Designing a minibinder against PemK

The binder covers a mixed surface of the growth inhibitor PemK from Actinomycetes: several strands, the loops beside them and a small piece of helix. Acidic and basic side chains lie close together here, interspersed with tryptophan, tyrosine and histidine rings. Nothing below is measured: every structure and every outcome is a computed prediction.

Target sequence: MTSGSVPTAHRARKVVYAPDLDGRADPGEVVWTWVVYEDDPTRGKDRPVLVVGRDRHTLLGLMLSSQTHHHDDPAWVGIGVGPWDYEGRPSWVRLDRVLDVPEEGIRREGAILDRALFDVVAARLRNSYSWS

Starting binder, 90 residues: EEVLFEIIESVEISGKIELWSAVVIKKGDRYFARLTNVENPKNDDDEFSALIDKDGNLIKFQDEPPPEILEAVEKALEIYREKGHEYLNR

Predicted complex (target, then binder):
């Protein structure tokens, strides 16, 4: 199963913060998964991804980055610092593309985004990408 | 943050030779190695970070690297452990 990136509005659904509810990765948890490069499917990278939804055994995720130029990009939103960045750098999540993430291929370290910050992400999904 | 050591390495990935920067960074009492593709510095895909100890030994990667990047880090840290402190001495 391969992670795919699609426009975020194409996966619009109800978003509910529910981390660690049932031992599975649920909305609010940050997981790692192999993400292929958009321009070169023979290359990829293990990346942190915020779970924002689920369709059976496929997670819907938003990619994280600690690169500071995302501060000025409206397609990204800041989520502060957390255990997903070992250097303690602030991170951003990408809003305009969602990843279809096979659940059985993820790596988990128990990293949870605080509810208040998840609510900021959720509001952006609702206001800008037709989520509910 | 304080840069203690930096080198530029050639790394072959998918048949293409790329130039990567390997830096050793101190932040308070914690030490890190950060690798970045110098030819594509704003690409999120081309950065790796690892926790290292104060003596320059690799502890663990934040994002698991492909083998070519792991090799590049280990070479950089070997050099750092030998001469890096003296080269960047303050």
């Amino acid at each position: 199963m391969t992670s795919g990136s699609v426009p975020t509005a194409h996966r619009a659904r109800k978003v509910v913060y529910a981390p660690d509810l049932d031992g599975r990765a649920d909305p609010g948890e940050v997981v790692w998964t192999w993400v292929v490069y958009e321009d070169d499917p023979t290359r990829g990278k293990d990346r942190p991804v915020l779970v924002v939804g689920r369709d059976r055994h496929t997670l819907l995720g938003l990619m994280l980055s600690s690169q500071t130029h995302h501060h000025d990009d409206p397609a990204w939103v800041g989520i502060g610092v957390g255990p997903w960045d070992y250097e303690g750098r602030p991170s951003w999540v990408r809003l305009d593309r969602v990843l279809d993430v096979p659940e059985e291929g993820i790596r988990r370290e128990g990293a949870i985004l605080d509810r208040a910050l998840f609510d900021v992400v959720a509001a952006r999904l609702r206001n800008s990408y037709s989520w509910s | 943050e304080e840069v203690l050591f930096e080198i530029i390495e050639s790394v072959e990935i998918s048949g293409k030779i790329e130039l990567w920067s390997a830096v050793v960074i101190k932040k308070g009492d914690r030490y890190f190695a950060r690798l970045t593709n110098v030819e594509n510095p704003k690409n999120d895909d081309d950065e790796f970070s690892a926790l290292i100890d104060k003596d320059g030994n690799l502890i663990k990667f934040q994002d698991e690297p492909p083998p070519e990047i792991l090799e590049a880090v280990e070479k950089a840290l070997e050099i750092y452990r030998e001469k890096g402190h003296e080269y960047l001495n303050r």

All changes are in the binder. Each mutant is made from, and compared with, the incumbent, meaning the best design so far.

1. The mutant F32Y, D63Y ranks lower than the start. Binder Phe32, on the third strand, rests against target Tyr86 and Glu87, while loop residue Asp63 hydrogen-bonds to target Trp32 and forms a salt bridge with target Lys45. Tyrosine at 63 trades that charge for bulk, but the complex cannot be modelled reliably, so the new contacts are unknown. The start remains the incumbent.

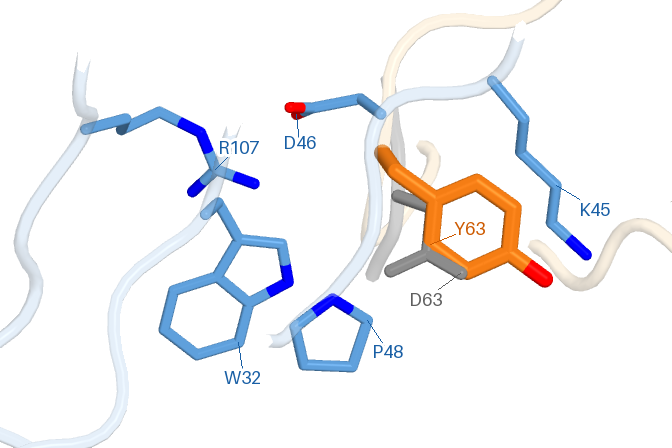
D63Y near target Trp32, Lys45 and Asp46, with the old side chain in gray, the new one in orange and target residues in blue. Each close-up shows one of several predicted models, with close polar atoms joined by dashes; the discussion ignores those that don't recur across predictions.

2. With F5M and D46M, predicted affinity rises. Position 5, on the first strand, makes no lasting target contact either way. In the loop, Met46 gives up the aspartate's hydrogen bond to target Tyr37 and only brushes that ring and target Arg43. Thinning out an acidic run of the binder may help, though the contacts show no clear gain. Both changes are kept.

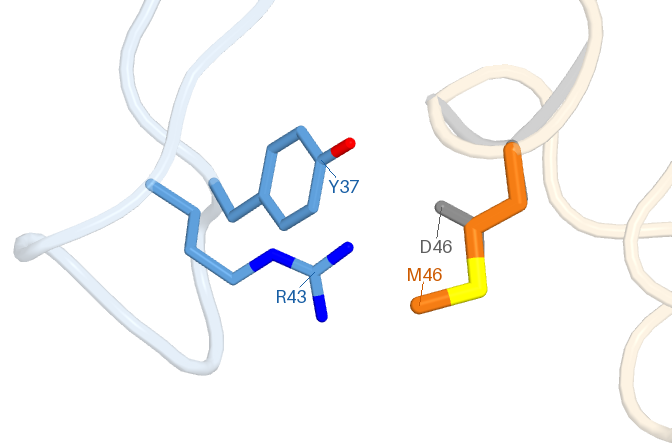
D46M with target Tyr37 and Arg43.

3. The pair I25Y, S49K gives a much poorer predicted binder. On the second strand, Tyr25 gains a hydrogen bond to target Glu87. On the fourth, Lys49 replaces serine's hydrogen bond to Glu87 with salt bridges to target Asp85 and Glu87, but approaches the positive target Arg89. Binder Lys27 loses its own bridge to Glu87, so the newcomers may be displacing an established partner. Neither is kept.

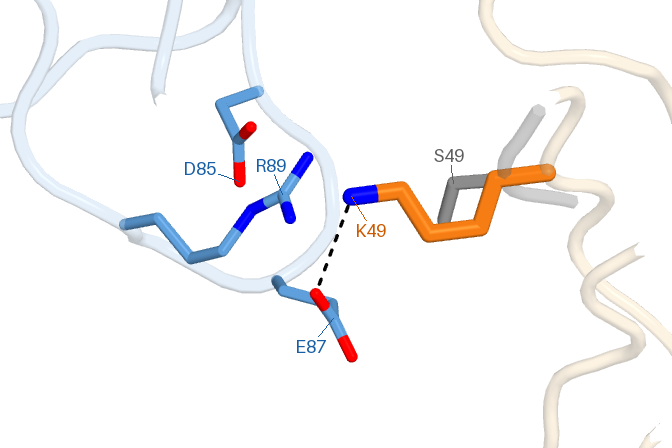
S49K among target Asp85, Glu87 and Arg89.

4. E64L with P66D ranks higher and becomes the incumbent. Both are loop positions. Leu64 holds target Asp46 backbone to backbone without putting a second carboxylate beside it, a plausible benefit. Asp66 lightly touches target Trp34, Arg43 and Gly44, where proline had no stable contact. Binder Met46 also settles against target Tyr37, although binder Asp63 loses its bridge to target Lys45. The credit cannot be divided between the changes.

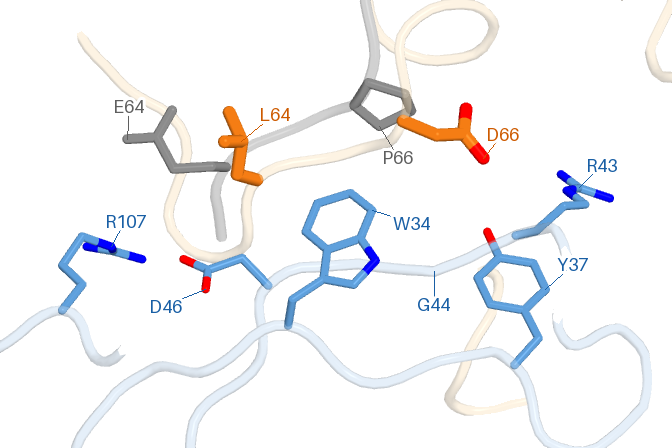
E64L and P66D with target Trp34, Arg43, Gly44 and Asp46.

5. Predicted affinity falls for F32V, D44T, and the incumbent stands. The smaller Val32 still touches target Glu87 but no longer reaches target Tyr86. Binder Asp44, in a loop, hydrogen-bonds to target Ser65 and His70; threonine loses both bonds and makes one to target Arg47 instead. Either loss could account for the decline.

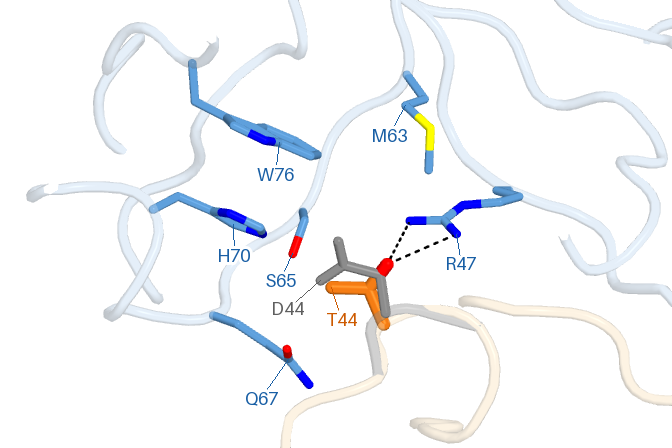
D44T with target Arg47, Ser65, Gln67 and His70.

6. The S49K, D63V mutant is expected to be a far weaker binder and is dropped. It removes the side chains that hydrogen-bond to target Glu87 and Trp32, and no dependable binding geometry emerges. Each position has now figured in two setbacks, suggesting that small polar residues suit both.

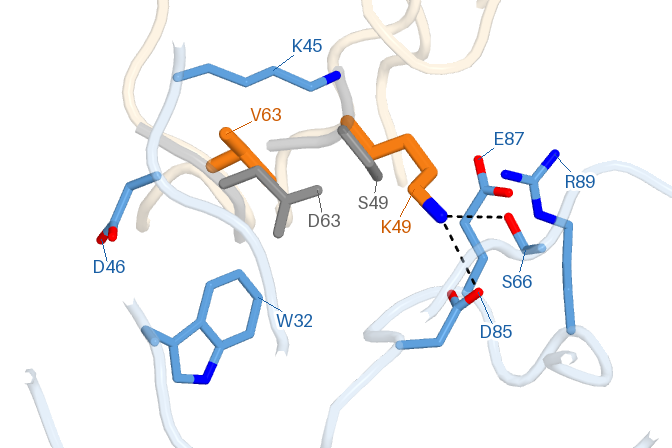
D63V and S49K with target Trp32, Lys45, Asp85, Glu87 and Arg89.

7. Combining S14K, K42M and F48N yields a better predicted binder, and all three are carried forward. Lys14 reaches from its loop to form a salt bridge with target Asp40 and a hydrogen bond with target Thr42, where serine had no persistent partner. Met42, in another loop, still lies against target His69 but lacks the earlier backbone hydrogen bond. Asn48, on the fourth strand, only skims target Lys45, which phenylalanine leaned on. The new charge pair is the likeliest benefit, though it is not tested alone.

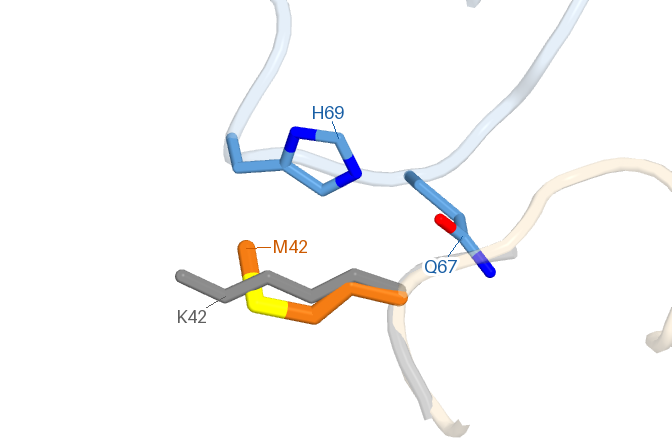
K42M beside target Gln67 and His69.

8. For E47Y with D66E, predicted affinity is much lower. Binder Glu47, on the fourth strand, bonds to target Lys45 and Gln67 and pairs with target Arg89. Tyrosine abandons these for contacts that include target Pro48, Ser65 and Ser91. Asp66 by now forms a salt bridge with target Arg43 and a hydrogen bond to the target Gly44 backbone; the longer glutamate keeps only the bridge. The ring's broad packing apparently cannot repay the polar losses, and the incumbent stays.

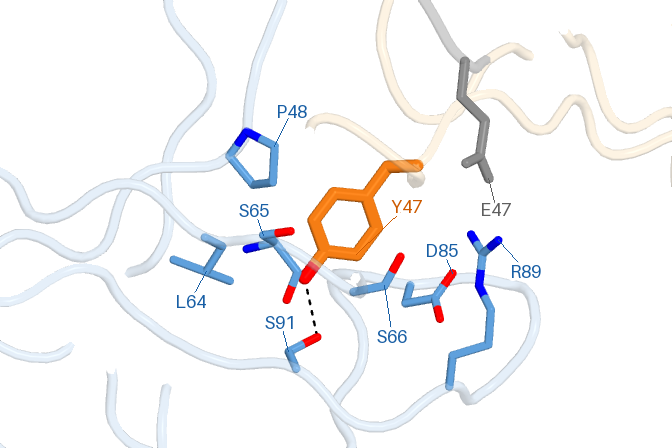
E47Y with target Pro48, Ser65, Arg89 and Ser91, the old binder overlaid on the new pose.

9. D44N plus M46F ranks far lower and is discarded. Phe46 lies against target Tyr37, as methionine does. Asn44 matches aspartate in size and keeps the backbone bond to target Lys45, yet loses the bonds to target Ser65 and His70. This suggests that the site needs the carboxylate itself, although the phenylalanine may also contribute.

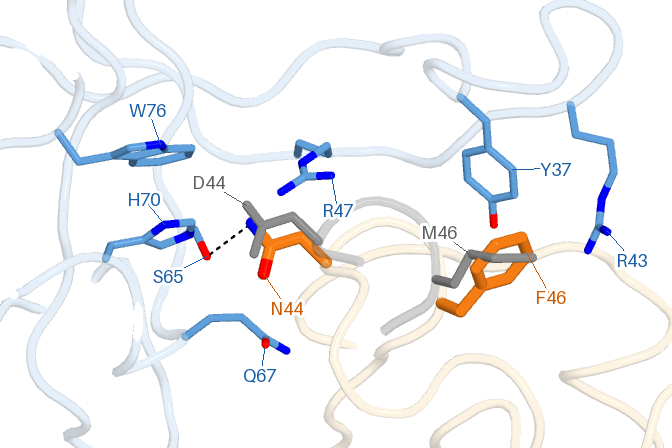
D44N and M46F with target Tyr37, Ser65, Gln67 and His70.

10. Predicted affinity falls sharply with R30A and D66Y, so neither is retained. Binder Arg30, on the third strand, only grazes target Tyr86, and alanine loses that touch. Tyr66 spreads over target Trp34, Tyr37 and Arg43 and hydrogen-bonds to the arginine, but gives up the salt bridge and the bond to target Gly44. A compact acid seems to suit this spot better than a ring.

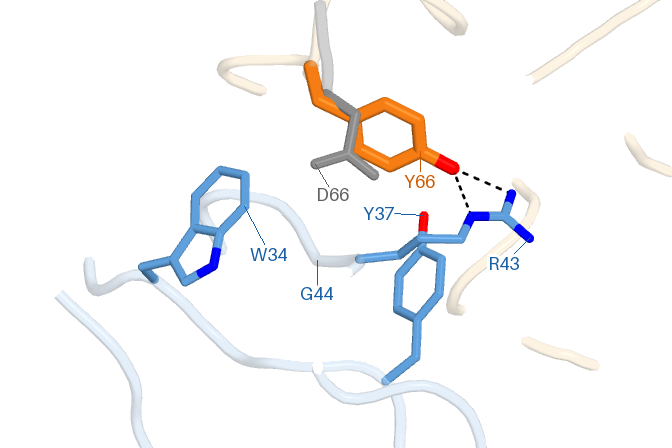
D66Y against target Trp34, Tyr37, Arg43 and Gly44.

11. The E18Q, P41A mutant is a much poorer predicted binder and is set aside. Neutralizing binder Glu18, on the second strand, removes its salt bridge with target Arg43. Ala41 preserves the backbone bond to target Gln67, but losing proline may loosen the loop, and nearby binder Asp44 no longer rests on target His70.

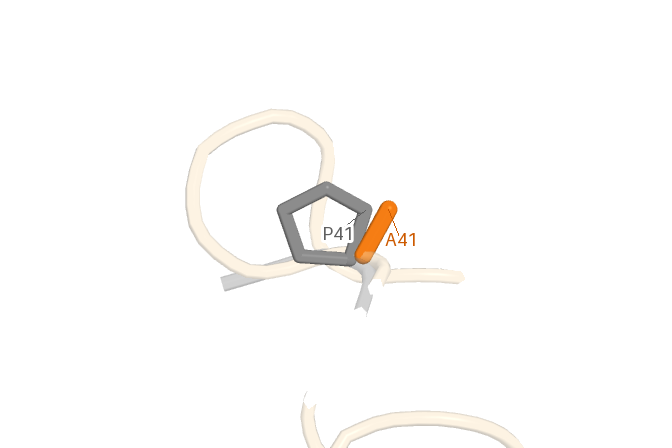
P41A, with no target residue close enough to be drawn.

12. K27L together with D45E ranks lower, leaving the incumbent in place. Leu27, on the second strand, touches target Glu87 but cannot supply lysine's salt bridge or hydrogen bond. In the loop, Glu45 keeps its contacts with target Tyr37 and Glu38 while losing the bridge to target Arg47. An extra methylene can misplace a charge even when its sign is conserved.

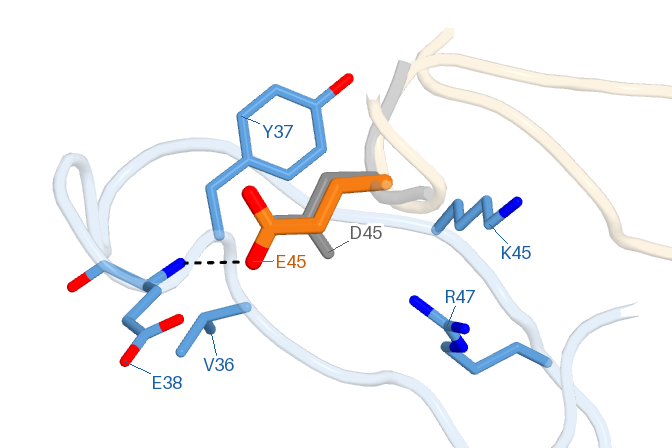
D45E with target Tyr37, Glu38 and Arg47.

13. With N43F and P65A, predicted affinity is far lower, and both are rejected. In the incumbent these loop residues make only glancing contacts, Asn43 with target Gln67 and Pro65 with target Trp34, Gly44 and Lys45. The mutant has no trustworthy placement on the target. Such faint contacts do not explain the result; the two residues may instead shape their loops.

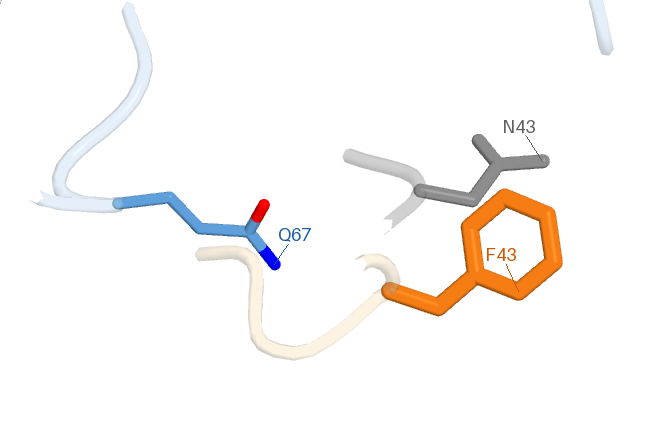
N43F near target Gln67, with the mutant overlaid on the earlier design's pose.

14. E18L with D45E is expected to be a much weaker binder and goes no further. Leu18 loses the salt bridge to target Arg43, as glutamine did. Glu45 again misses target Arg47, and here also loses its backbone bond to target Tyr37. The repeated losses point to the value of pairing both arginines.

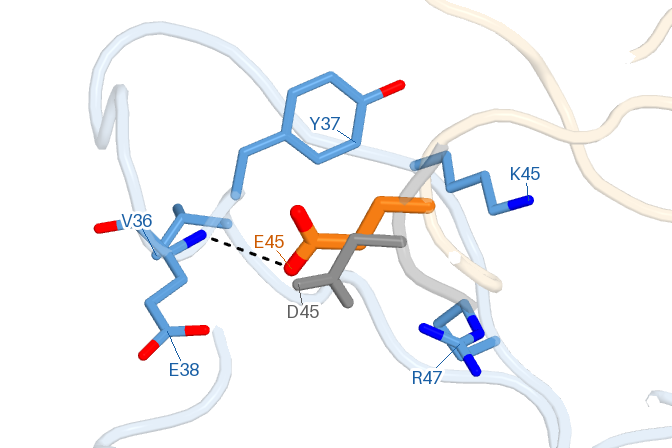
D45E with target Val36, Tyr37, Glu38 and Arg47.

15. The triple change K14Q, M42T, D44L ranks far lower and is not adopted. Gln14 keeps the hydrogen bond to target Thr42 but has no charge to offer target Asp40. Thr42 of the binder leaves target His69 for a backbone bond to target Gln67. Leu44 merely rests on Gln67, losing the bonds to target Lys45, Ser65 and His70, probably a poor trade at so polar a site.

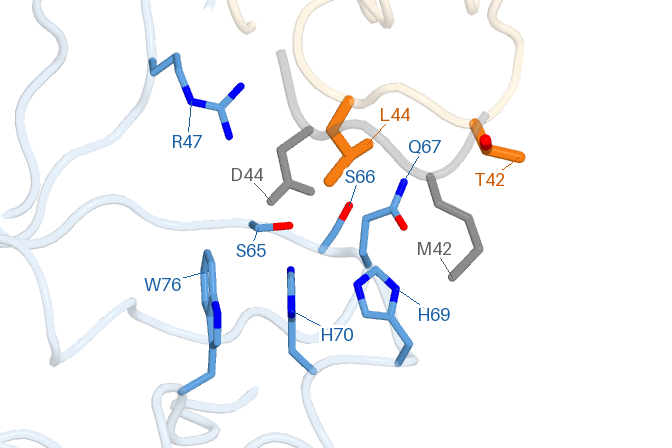
D44L and M42T with target Ser65, Gln67, His69 and His70.

16. Predicted affinity falls steeply for R34E, D44S, and the incumbent holds. Binder Arg34, on the third strand, pairs with target Glu87 despite lying near target Arg89. Reversing its charge could favor Arg89 but repel Glu87, while Ser44 removes the carboxylate that meets target Ser65 and His70. These remain inferences, since the modelled complex is too uncertain to read.

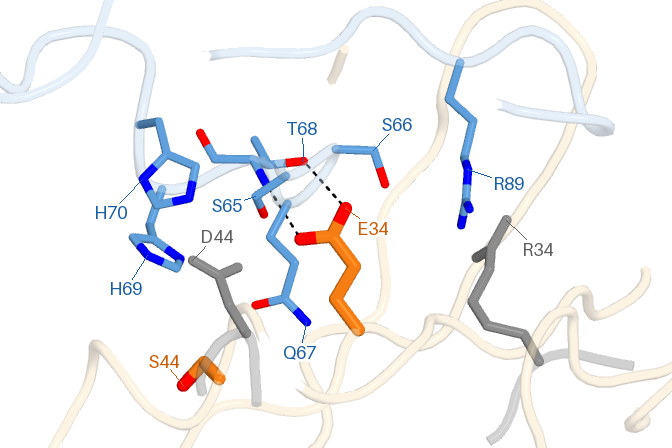
D44S and R34E with target Ser65, His70 and Arg89.

17. F32Y, M46T and Q62E make a far poorer predicted binder, and none is kept. Tyr32 adds a hydrogen bond to the target Tyr86 backbone, while the shorter Thr46 scarcely reaches target Tyr37. Loop residue Glu62 retains glutamine's bonds to target Trp32, Tyr86 and Arg107 but sets a negative charge beside target Asp85. That repulsion may matter, as may the loss of the bridge from binder Lys27 to target Glu87.

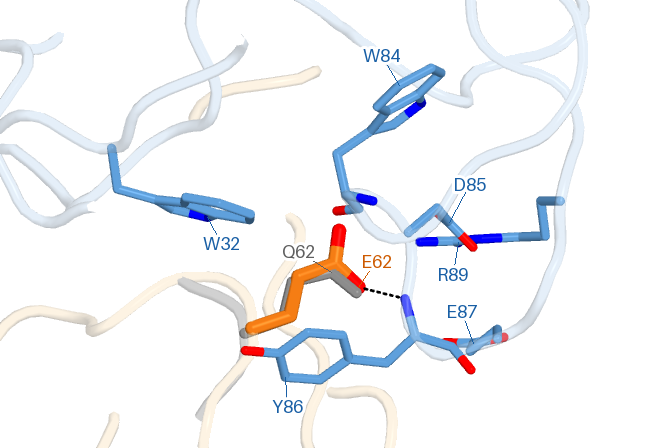
Q62E with target Trp32, Asp85 and Tyr86.

18. The N43D, L51V, D66G mutant ranks much lower and is also dropped. Asp43 brushes target Gln67 as asparagine does, and Val51, on the fourth strand, loses leucine's faint contact with target Tyr86. Gly66 forfeits the hold on target Arg43 and Gly44. The binder shifts on the target, perhaps because that anchor is gone.

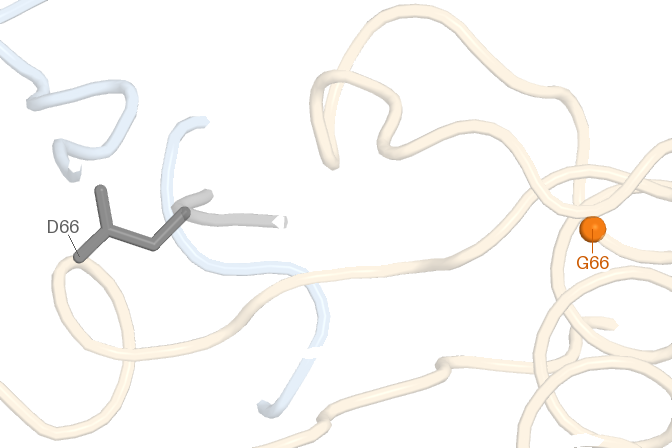
D66G, with the old binder overlaid on the new pose and no target residue close enough to be drawn.

The best design overall is mutant 7, carrying F5M, S14K, K42M, D46M, F48N, E64L and P66D. It ranks far higher than the start, and its interface is predicted with confidence.

Final sequence: EEVLMEIIESVEIKGKIELWSAVVIKKGDRYFARLTNVENPMNDDMENSALIDKDGNLIKFQDLPDPEILEAVEKALEIYREKGHEYLNR

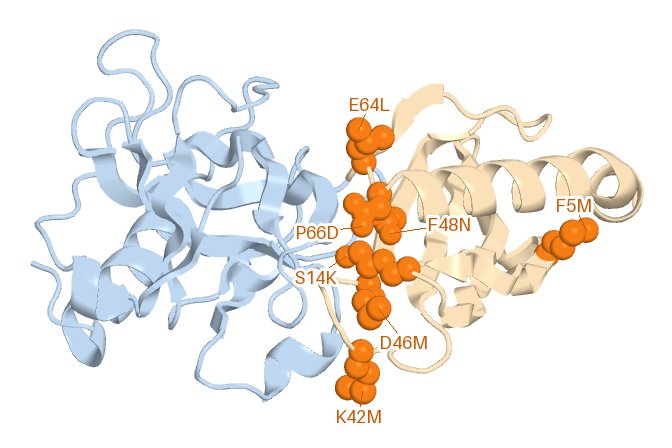
The whole final complex, with the target in pale blue, the binder in pale orange and the side chains that differ from the start as orange spheres.

For this target, the predictions favor precisely placed charges, with the caution that every change was tried alongside others. On the binder, they favor Asp44 facing target Ser65 and His70, Asp45 facing target Arg47, Glu47 facing target Arg89, and Glu18 with Asp66 around target Arg43. Basic side chains suit the acidic spots: binder Lys14 for target Asp40, and binder Lys27 and Arg34 for target Glu87, supported by a small serine at 49. Binder Asp63 pairs with target Lys45.

Uncharged residues fill in between. The favored binder has Phe32 against target Tyr86, Met42 against target His69, Met46 against target Tyr37, and neutral Gln62 and Leu64 beside target Asp85 and Asp46 respectively. The predictions argue against replacing Asp44, lengthening the aspartates at 45 and 66, trading interface acids for aromatic rings, or crowding target Glu87 with a lysine at 49. They also suggest care with the binder's loop residues Pro41, Asn43 and Pro65, whose importance may exceed their modest contacts.